Reading a Minibinder Interface on a Dikarya TIR Domain-Containing Protein

The target is a TIR domain-containing protein from Dikarya, shown here as a sequence that may be only one domain of it. The binder is a 63-residue minibinder.

Target sequence: MSAPKGPFRLVTVNTAPDRARRLIGRVVEALKDRYTIIHEANCETIEEVGPKVEALMPDVLVGIPVVLSPFSASMWTDEQAHLIHSIARGIKPDIKTHAIPEGLQVERGPDAIVDYLCEKVPPLLDA

Starting binder sequence: PPDDEEEAAEMERLIAAFLAQLAWFQKRLGRMSPEQRENLGEAMRILRRMLRAYFRAQRRRRQ

Here is the predicted structure of the unmutated complex.
């Protein structure tokens, strides 16, 4: 059995920092035999992304779409993901980013988010 | 009313995000590689587009 890869430093973008901590903690535990992942910080707002990526230079940024309005949330989801991606890569061009689909969180709950990230995070780290 | 207050708060957040990224970008422009500048320029274009679409949607709902 080979040692876990890493450490990989991960930052999240989510309006609910306690939820982000809980979700990522479960992902880190589930992947611990394969990867050492450190959840360094959470950005509660889009404006925090730049400063925190600059300060921390993380390996991975995981975005949970920020709901700005009930009237336009579905319209902004893809643009929010692209925005976060563009900000992060403007600071650290080799940063890996991924945005969780909005429908997954609303429809399936936190267990589904953990399963999703356990599927999607490893390819980001291996790339 | 709660809807008007939430919409005003959303507007303020979008404007704050735009201004923060603009200020952040302007302070660092001289230190950035061409690739970094291109990505941050794209971020600013996206923010401007989101803000314009939000204002347009707000006017249609109010009228």
């Amino acid at each position: 059995m080979s040692a876990p890869k890493g450490p990989f430093r991960l930052v999240t973008v989510n309006t609910a920092p306690d939820r982000a901590r809980r979700l990522i903690g479960r992902v880190v535990e589930a992947l611990k035999d394969r990867y050492t992942i450190i959840h360094e910080a959470n950005c509660e707002t889009i404006e925090e992304v730049g400063p925190k990526v600059e300060a921390l230079m993380p390996d991975v940024l995981v975005g949970i779409p920020v709901v700005l309005s009930p009237f336009s949330a579905s319209m902004w989801t893809d643009e929010q993901a692209h925005l976060i991606h563009s900000i992060a890569r403007g600071i650290k061009p080799d940063i890996k980013t991924h945005a969780i689909p909005e429908g997954l969180q609303v429809e399936r709950g936190p267990d589904a988010i953990v399963d999703y990230l356990c599927e999607k995070v490893p390819p980001l780290l291996d790339a | 009313p709660p809807d008007d207050e939430e919409e005003a708060a959303e507007m303020e957040r979008l404007i704050a995000a735009f201004l923060a990224q603009l200020a952040w970008f302007q302070k660092r422009l001289g230190r950035m590689s061409p690739e970094q500048r291109e990505n941050l320029g794209e971020a600013m274009r996206i923010l401007r587009r989101m803000l314009r679409a939000y204002f347009r949607a707000q006017r249609r709902r109010r009228q």

Every structure and binding outcome described here comes from a structure prediction model; none was measured in a laboratory.

The first mutant changes glutamate 7 to aspartate and glutamate 42 to aspartate. The predicted affinity of this variant for the target decreased. In the starting design, the binder's Glu7, on its first helix, rests on the target's Phe71, and Glu42, on the second helix, lies against the target's His82 and Ser86. Aspartate keeps the charge but is shorter, so it probably reaches these residues less well. The model gives no reliable placement for the variant, and the starting design stays the best.

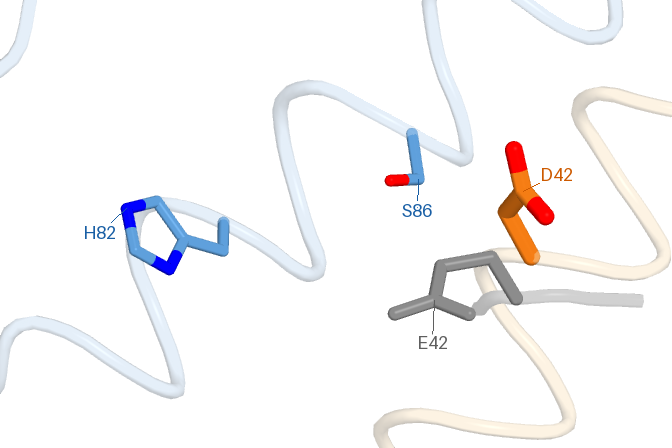
Close-up of glutamate 42 to aspartate, with the old side chain in gray, the new one in orange and the target's His82 and Ser86 in blue. Here and below, any dashes link polar atoms that lie close in one sampled model; the text follows the consensus of the predictions, so the two can differ.

Another mutant pairs glutamine 36 to lysine with asparagine 39 to arginine, both on the second helix. Its predicted bond with the target is much weaker than in the best design so far. Before the change, the binder's Gln36 packs against the target's Gly90 and Pro93 and its side chain hydrogen-bonds to the backbone of Ile91, while Asn39 touches Arg89 and Gly90. Lysine lacks glutamine's amide, which can both donate and accept hydrogen bonds, and that may be part of the loss. No trustworthy pose shows what replaces these contacts. The starting design is kept.

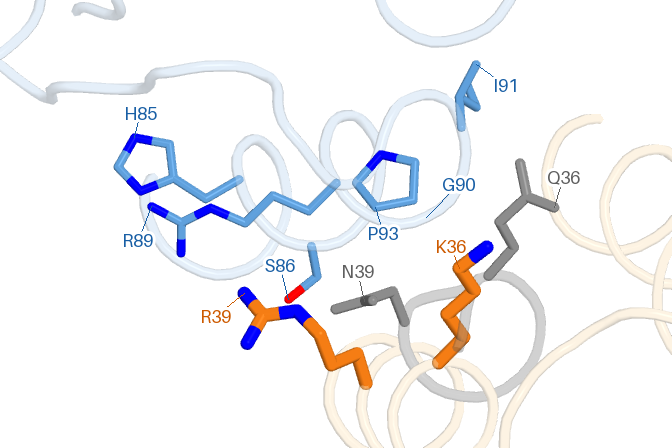
Close-up of asparagine 39 to arginine and glutamine 36 to lysine, with the target's His85, Ser86, Arg89, Gly90, Ile91 and Pro93.

Next come alanine 20 to arginine and glutamine 21 to isoleucine, neighbors on the first helix. Next to the best design so far, this mutant is predicted to bind the target better. Ala20 only grazes the target's Glu47; Arg20 packs against it and forms a salt bridge. Ile21 now contacts Glu47 instead of Ile87, which Gln21 had touched. The new pairing of opposite charges may help, though the two substitutions cannot be separated. Elsewhere, the binder's Asn39 gains a side-chain hydrogen bond to the backbone of Arg89, and Glu42 loses its packing on His82. This mutant becomes the best design so far.

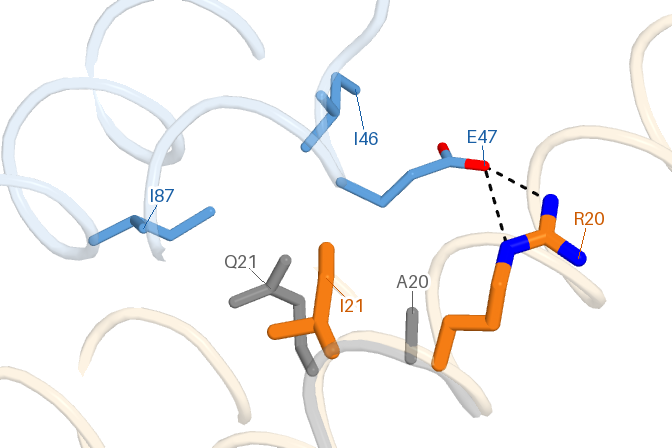
Close-up of glutamine 21 to isoleucine and alanine 20 to arginine, with the target's Ile46, Glu47 and Ile87.

On the second helix, alanine 43 to leucine is combined with leucine 47 to phenylalanine. Bearing these substitutions, the binder is predicted to bind the target far less strongly. Ala43 sits against the target's Ser86, and Leu47 against Leu83. Both new side chains are larger, and the likely problem is that the close contact between the helices leaves little room for them. The model cannot place the variant with confidence, so the previous best stands.

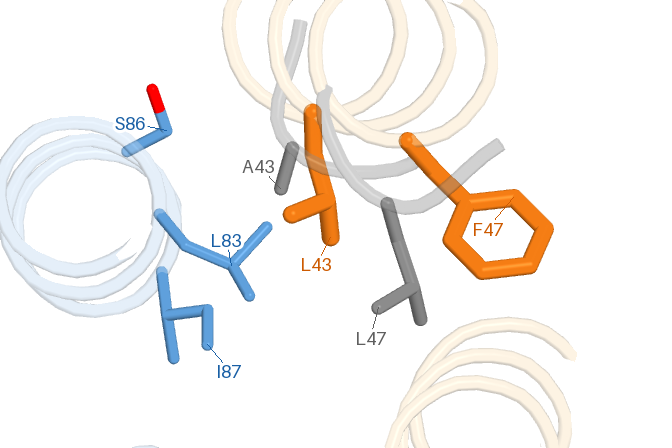
Close-up of alanine 43 to leucine and leucine 47 to phenylalanine, with the target's Leu83, Ser86 and Ile87.

A further mutant has arginine 28 to lysine and glutamate 42 to asparagine. With both in place, the binder is predicted to fall far short of the best design so far. The binder's Arg28 packs on the target's Glu54 and forms a salt bridge with it; Glu42 packs on Ser86. Lysine retains the positive charge, but asparagine is shorter than glutamate and uncharged, which may weaken the contact at Ser86. The pair was tested together and yields no dependable pose, so neither can be singled out. The mutant is set aside.

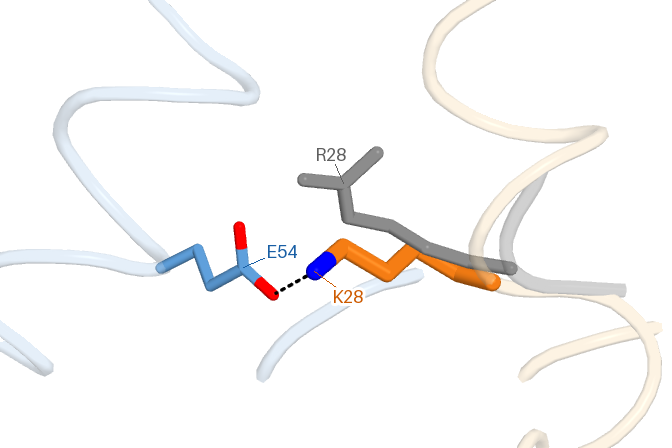
Close-up of arginine 28 to lysine, with the target's Glu54.

Tryptophan 24 to asparagine and alanine 43 to histidine make up the following mutant. Compared with the best design so far, they are predicted to reduce affinity for the target by a large margin. The binder's Trp24 is a broad contact on the first helix, lying over the target's Gly50, Pro51, Glu54 and Ile91, whereas Ala43 makes a small one at Ser86. Asparagine is too small and polar to replace tryptophan's aromatic surface, a plausible reason for some of the loss. The variant has no credible pose, and the best design is unchanged.

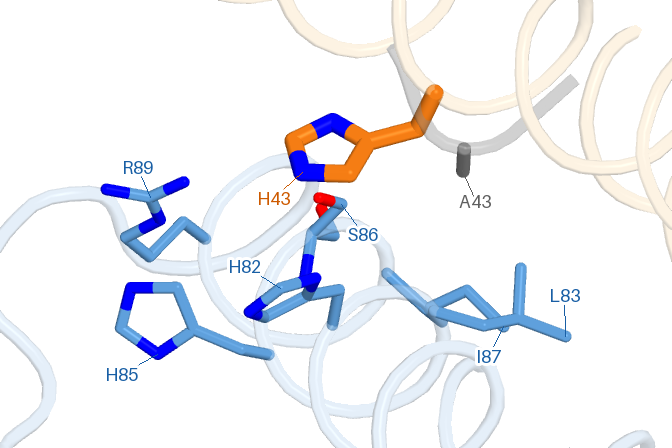
Close-up of alanine 43 to histidine, the variant laid onto the earlier design's pose, with the target's His82, Leu83, His85, Ser86, Ile87 and Arg89.

Tryptophan 24 also appears as arginine, alongside tyrosine 54 to asparagine. The variant's predicted affinity for the target decreased. Arg24 forms a salt bridge with the target's Glu54, but the packing on Gly50, Pro51 and Ile91 is gone. At the end of the second helix, Tyr54 had rested on the target's Trp76, and Asn54 makes no lasting contact. One added charge pair probably does not make up for the lost aromatic surface. The earlier design is retained.

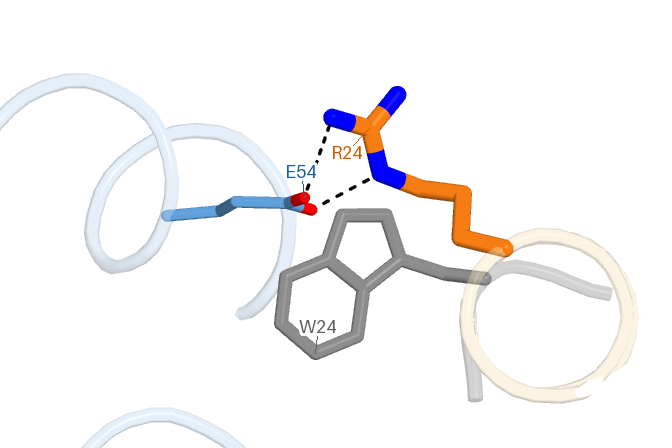
Close-up of tryptophan 24 to arginine, the old binder laid onto the new pose, with the target's Glu54.

Arginine 28 to valine is joined by asparagine 39 to arginine. The predicted bond with the target is about as strong as in the best design so far. Val28 scarcely meets the target's Glu54, so the salt bridge is lost. Arg39, however, uses its side chain to hydrogen-bond to the backbone of Arg89 and Gly90, and packs on Gly90 and Pro93. The binder's Met50 gains Leu83, while Glu35 and Gln36 lose their packing on Pro93, and Gln36 its packing on Gly90. Arginine's longer reach may offset what is lost elsewhere. With no clear gain, the mutant is not carried forward.

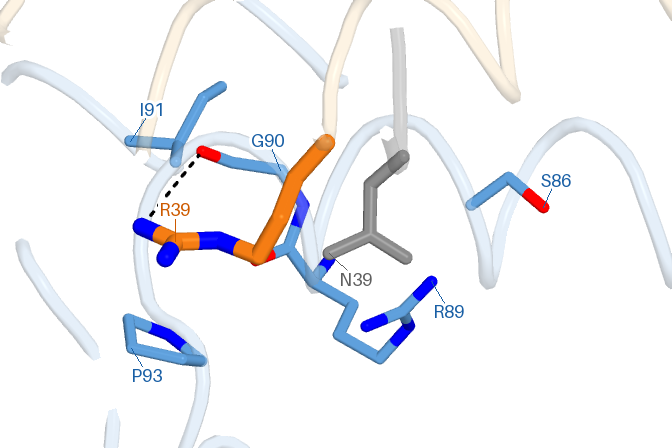
Close-up of asparagine 39 to arginine, with the target's Ser86, Arg89, Gly90, Ile91 and Pro93.

Back on the first helix, leucine 14 becomes tyrosine and arginine 20 becomes glutamine. Next to the best design so far, the variant is predicted to bind the target better. Leu14 had no steady contact; Tyr14 packs on the target's Ile46 and hydrogen-bonds to Gln80. Gln20 gives up the salt bridge with Glu47 and settles on Pro51. Tyrosine suits a mixed spot like this because it offers both an aromatic ring and a hydroxyl, a likely source of the gain. The binder's Arg13 also gains Thr45 and Glu47, and Glu35 a salt bridge with Arg89, although Trp24 loses Gly50 and Pro51, and Arg28 its packing on Glu54. This is the new best design.

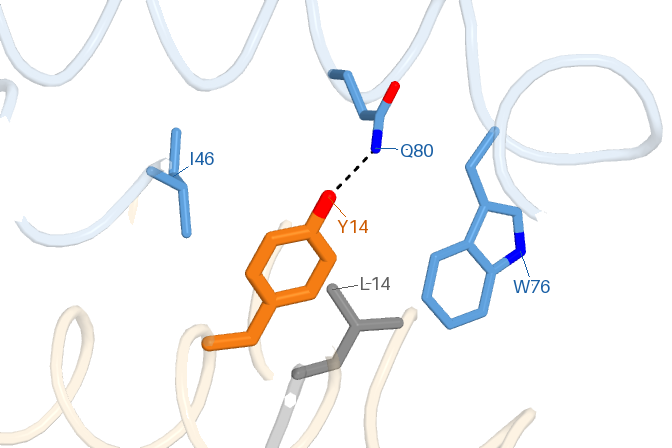
Close-up of leucine 14 to tyrosine, with the target's Ile46, Trp76 and Gln80.

Two nonpolar residues of the first helix are trimmed next: isoleucine 15 to valine and phenylalanine 18 to leucine. Bearing these substitutions, the binder is predicted to bind the target less strongly. Neither original residue holds a steady contact, and of the replacements only Leu18 makes even a faint one, at the target's Leu83. Around them, Arg13 loses Thr45 and Glu47, and Ala17 loses Glu47, while Ile21 gains Ile46 and Glu47, and Trp24 regains Gly50. These mixed shifts do not clearly explain the result. The best design stays in place.

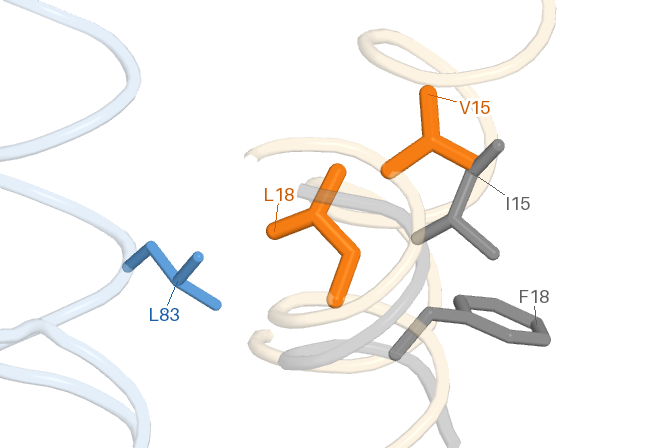
Close-up of phenylalanine 18 to leucine and isoleucine 15 to valine, the old binder laid onto the new pose, with the target's Leu83.

Glutamate 10 to glutamine and asparagine 39 to glutamine are tried together. With both in place, the binder is predicted to underperform the best design so far. Glu10 packs on the target's Phe71, but Gln10 finds no stable partner. Gln39 keeps Asn39's contacts with Ser86 and Arg89 and adds Gly90. Three first-helix contacts also vanish: Arg13 with Glu47, Tyr14 with Ile46 and Gln20 with Pro51. Glutamine is nearly the size of glutamate, so the missing charge at position 10 may matter. The mutant is dropped.

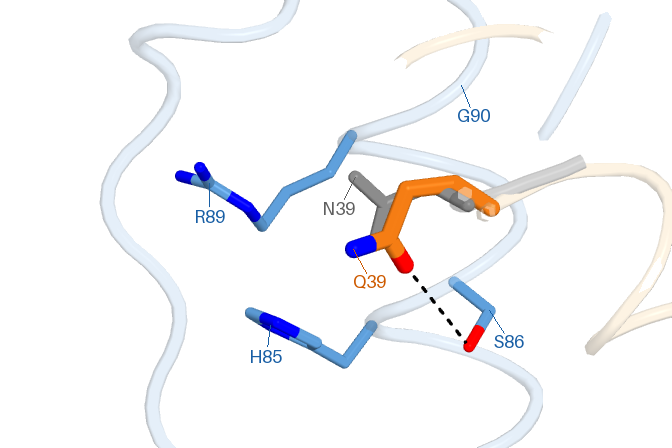
Close-up of asparagine 39 to glutamine, with the target's His85, Ser86, Arg89 and Gly90.

Another mutant takes glutamate 10 to aspartate and leucine 40 to glutamate. Compared with the best design so far, the pair is predicted to reduce affinity for the target greatly. Glu10 packs on the target's Phe71, and Leu40, on the second helix, on Gly90. Aspartate preserves the charge at position 10 but is shorter; the glutamate at 40 puts a charge where a nonpolar side chain had been, which probably costs binding. The predicted pose is too uncertain to show new contacts, and the best design holds.

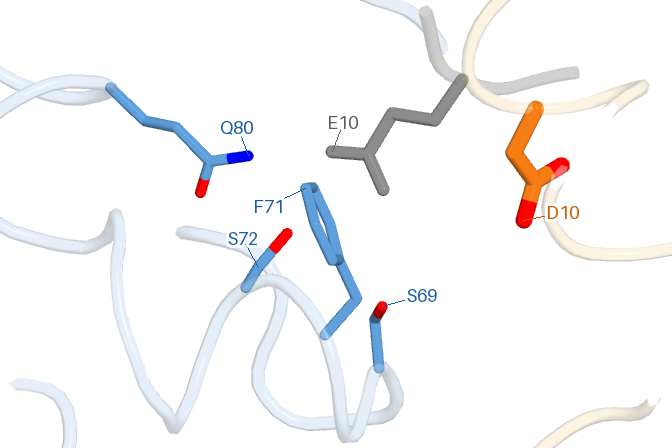
Close-up of glutamate 10 to aspartate, the variant laid onto the earlier design's pose, with the target's Ser69, Phe71, Ser72 and Gln80.

Glutamine 20 to isoleucine now accompanies glutamate 42 to aspartate. The variant's predicted affinity for the target decreased sharply. Ile20 keeps Gln20's contact with the target's Pro51 and adds Glu47. Glu42 had packed on His82 and Ser86 and hydrogen-bonded to His82; Asp42 merely brushes Ser86. The shorter acid probably cannot keep hold of His82. Asn39 picks up a side-chain hydrogen bond to the backbone of Arg89 and packing on Gly90, yet the mutant is not kept.

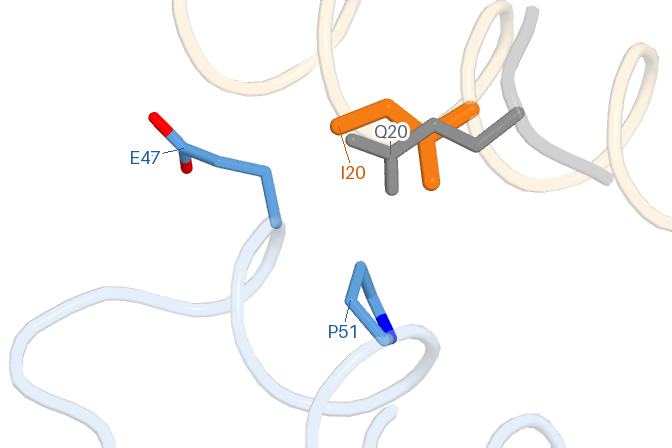
Close-up of glutamine 20 to isoleucine, with the target's Glu47 and Pro51.

Here glutamate 10 is changed to alanine and glutamine 20 to arginine. The predicted bond with the target is weaker than in the best design so far. Ala10 leaves Phe71 and only skims the target's Leu68, while Arg20 restores the salt bridge with Glu47. Tyr14 gains Leu68, and Ile21 gains Ile46 and Glu47, but Arg13 loses Thr45 and Glu47, and Trp24 its hydrogen bond to Glu54. Alanine has neither the length nor the charge of glutamate, a possible reason for the decline. The previous best remains.

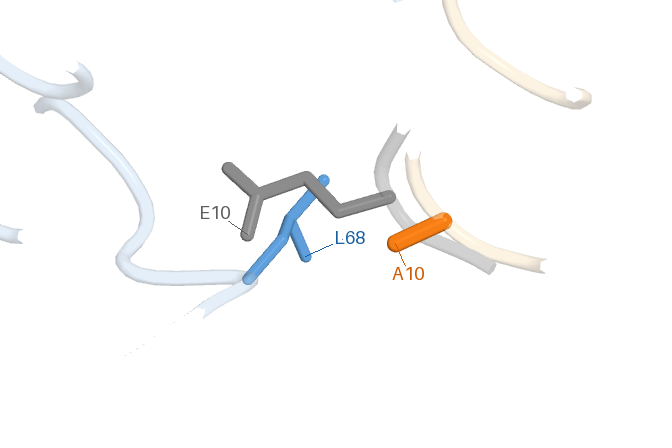
Close-up of glutamate 10 to alanine, the old binder laid onto the new pose, with the target's Leu68.

The second helix then receives glutamine 36 to arginine and alanine 43 to tryptophan. Next to the best design so far, this mutant is predicted to bind the target much worse. The side chain of Gln36 hydrogen-bonds to the backbone of Gly90 and Ile91 and packs on Gly90 and Pro93; Ala43 lies on Ser86 and Ile87. Tryptophan is far larger than alanine and likely crowds that narrow contact. Without a convincing pose, the fate of each contact is unknown. The mutant is discarded.

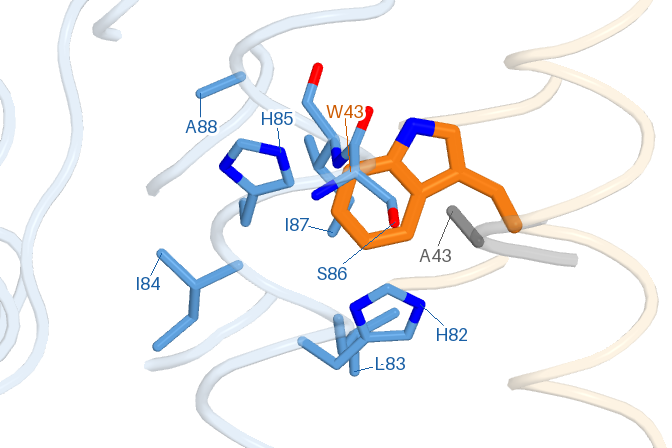
Close-up of alanine 43 to tryptophan, the variant laid onto the earlier design's pose, with the target's His82, Leu83, Ile84, His85, Ser86, Ile87 and Ala88.

Alanine 43 to lysine comes with arginine 49 to glutamine. Bearing these substitutions, the binder is predicted to bind the target far less strongly. Ala43 packs on the target's Ser86 and Ile87, and Arg49 forms a salt bridge with Glu79. Glutamine has no charge with which to keep that bridge, and lysine is much longer than alanine, so either change could plausibly do harm. The model offers no firm pose to separate them, and the best design carries on.

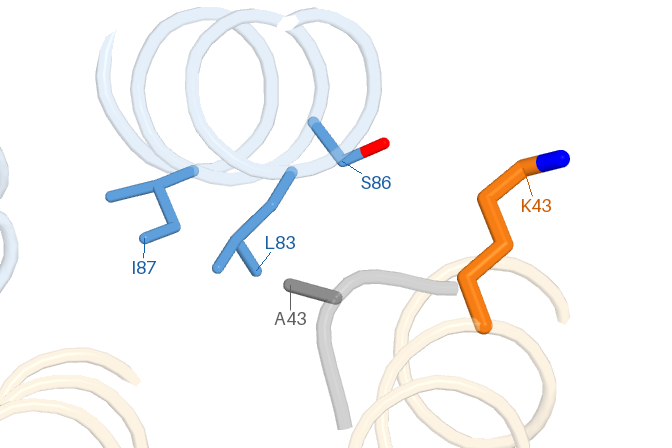
Close-up of alanine 43 to lysine, the variant laid onto the earlier design's pose, with the target's Leu83, Ser86 and Ile87.

Isoleucine 21 to valine and leucine 40 to phenylalanine form the next pair. With both in place, the binder is predicted to match the best design so far. Val21 barely meets the target's Ile87, where Ile21 had packed, while Phe40 keeps Gly90 and adds Ile91. Gln20 also gains Glu47. Both positions stay nonpolar, which may be why the exchange costs little. Since it brings no clear improvement, the mutant is not adopted.

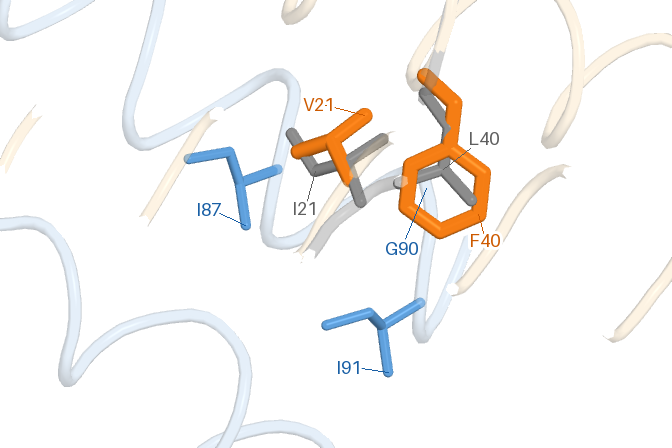
Close-up of leucine 40 to phenylalanine and isoleucine 21 to valine, with the target's Ile87, Gly90 and Ile91.

Aspartate 4 to glutamate, near the start of the first helix, is paired with leucine 47 to methionine on the second. Compared with the best design so far, they are predicted to enhance affinity for the target by a large margin. Position 4 has no steady contact before or after, and Met47 packs on the target's Leu83 just as Leu47 did. Nearby, Glu7 gains Pro70, and Ala17 and Phe18 gain Ile46, while Arg13 loses Thr45 and Glu47, and Ala17 loses Glu47. These modest shifts do not account for so large a gain. This mutant becomes the best design so far.

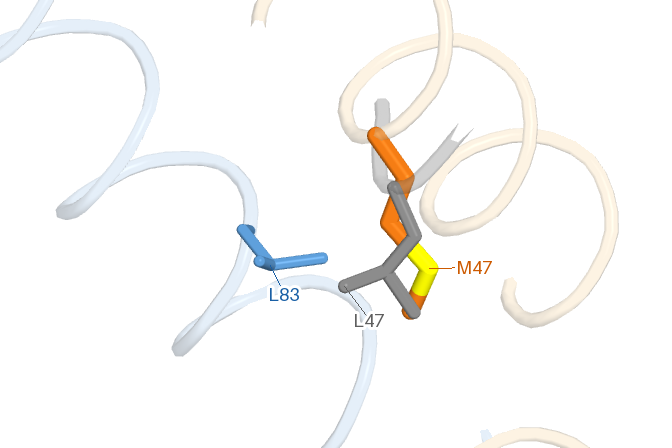
Close-up of leucine 47 to methionine, with the target's Leu83.

The next mutant carries methionine 11 to phenylalanine and arginine 31 to valine. Its predicted affinity for the target decreased markedly. Met11, on the first helix, packs on the target's Trp76, but Phe11 turns up only faintly against Phe71. Arg31 had hardly touched Glu54, and Val31 does not touch the target at all. Phe18 also loses Ile46, and Phe25 loses Ile91. Phenylalanine's rigid ring may not fit where the flexible methionine did. The mutant is not carried forward.

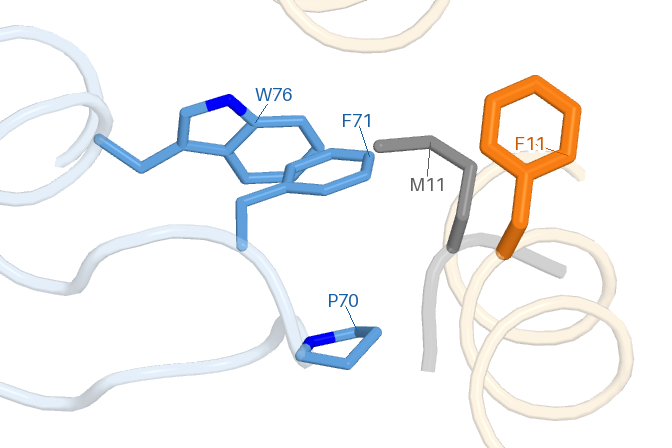
Close-up of methionine 11 to phenylalanine, with the target's Pro70, Phe71 and Trp76.

The best design overall is therefore the mutant that added glutamate 4 and methionine 47. It differs from the starting binder at five positions, now Glu4, Tyr14, Gln20, Ile21 and Met47, and its predicted binding is far stronger.

Final binder sequence: PPDEEEEAAEMERYIAAFLQILAWFQKRLGRMSPEQRENLGEAMRIMRRMLRAYFRAQRRRRQ

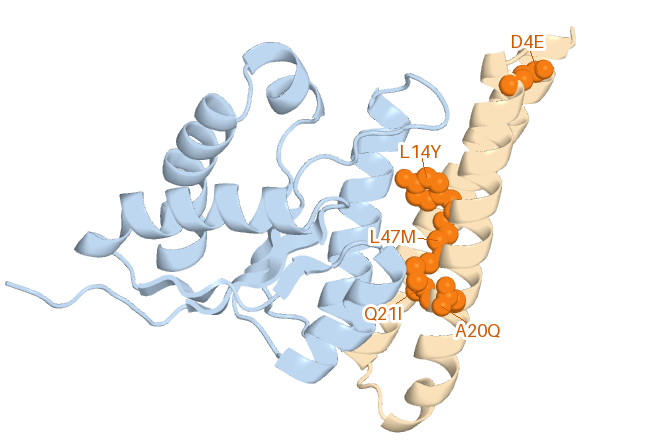
The whole final complex, with the target in pale blue, the binder in pale orange and the side chains that differ from the start as orange spheres.

What do the predictions favor against this target? On the first helix, they favor a broad aromatic at 24, over the target's Gly50, Pro51, Glu54 and Ile91, and tyrosine at 14, near Ile46 and Gln80. Methionine at 11 and a nonpolar residue at 21 also fit, with isoleucine and valine looking interchangeable at 21. Glutamate looks best at 10, where glutamine, aspartate and alanine all came with losses. At 20, a salt bridge to Glu47 appears optional.

On the second helix, the predictions favor a small residue at 43: leucine, histidine, tryptophan and lysine all accompanied large losses. Glutamine at 36 and glutamate at 42 are worth keeping, as is arginine at 49, facing Glu79. Position 40 tolerates phenylalanine but should probably stay uncharged, and 47 suits methionine better than phenylalanine. Position 39 is more forgiving, since arginine there was once neutral. So was losing the salt bridge from 28 to Glu54.

The things to avoid are bulk at 43, shortened acids at 10 and 42, and trading tryptophan 24 for a polar or charged residue. Every mutant carried two substitutions, so these single-position lessons remain inferences.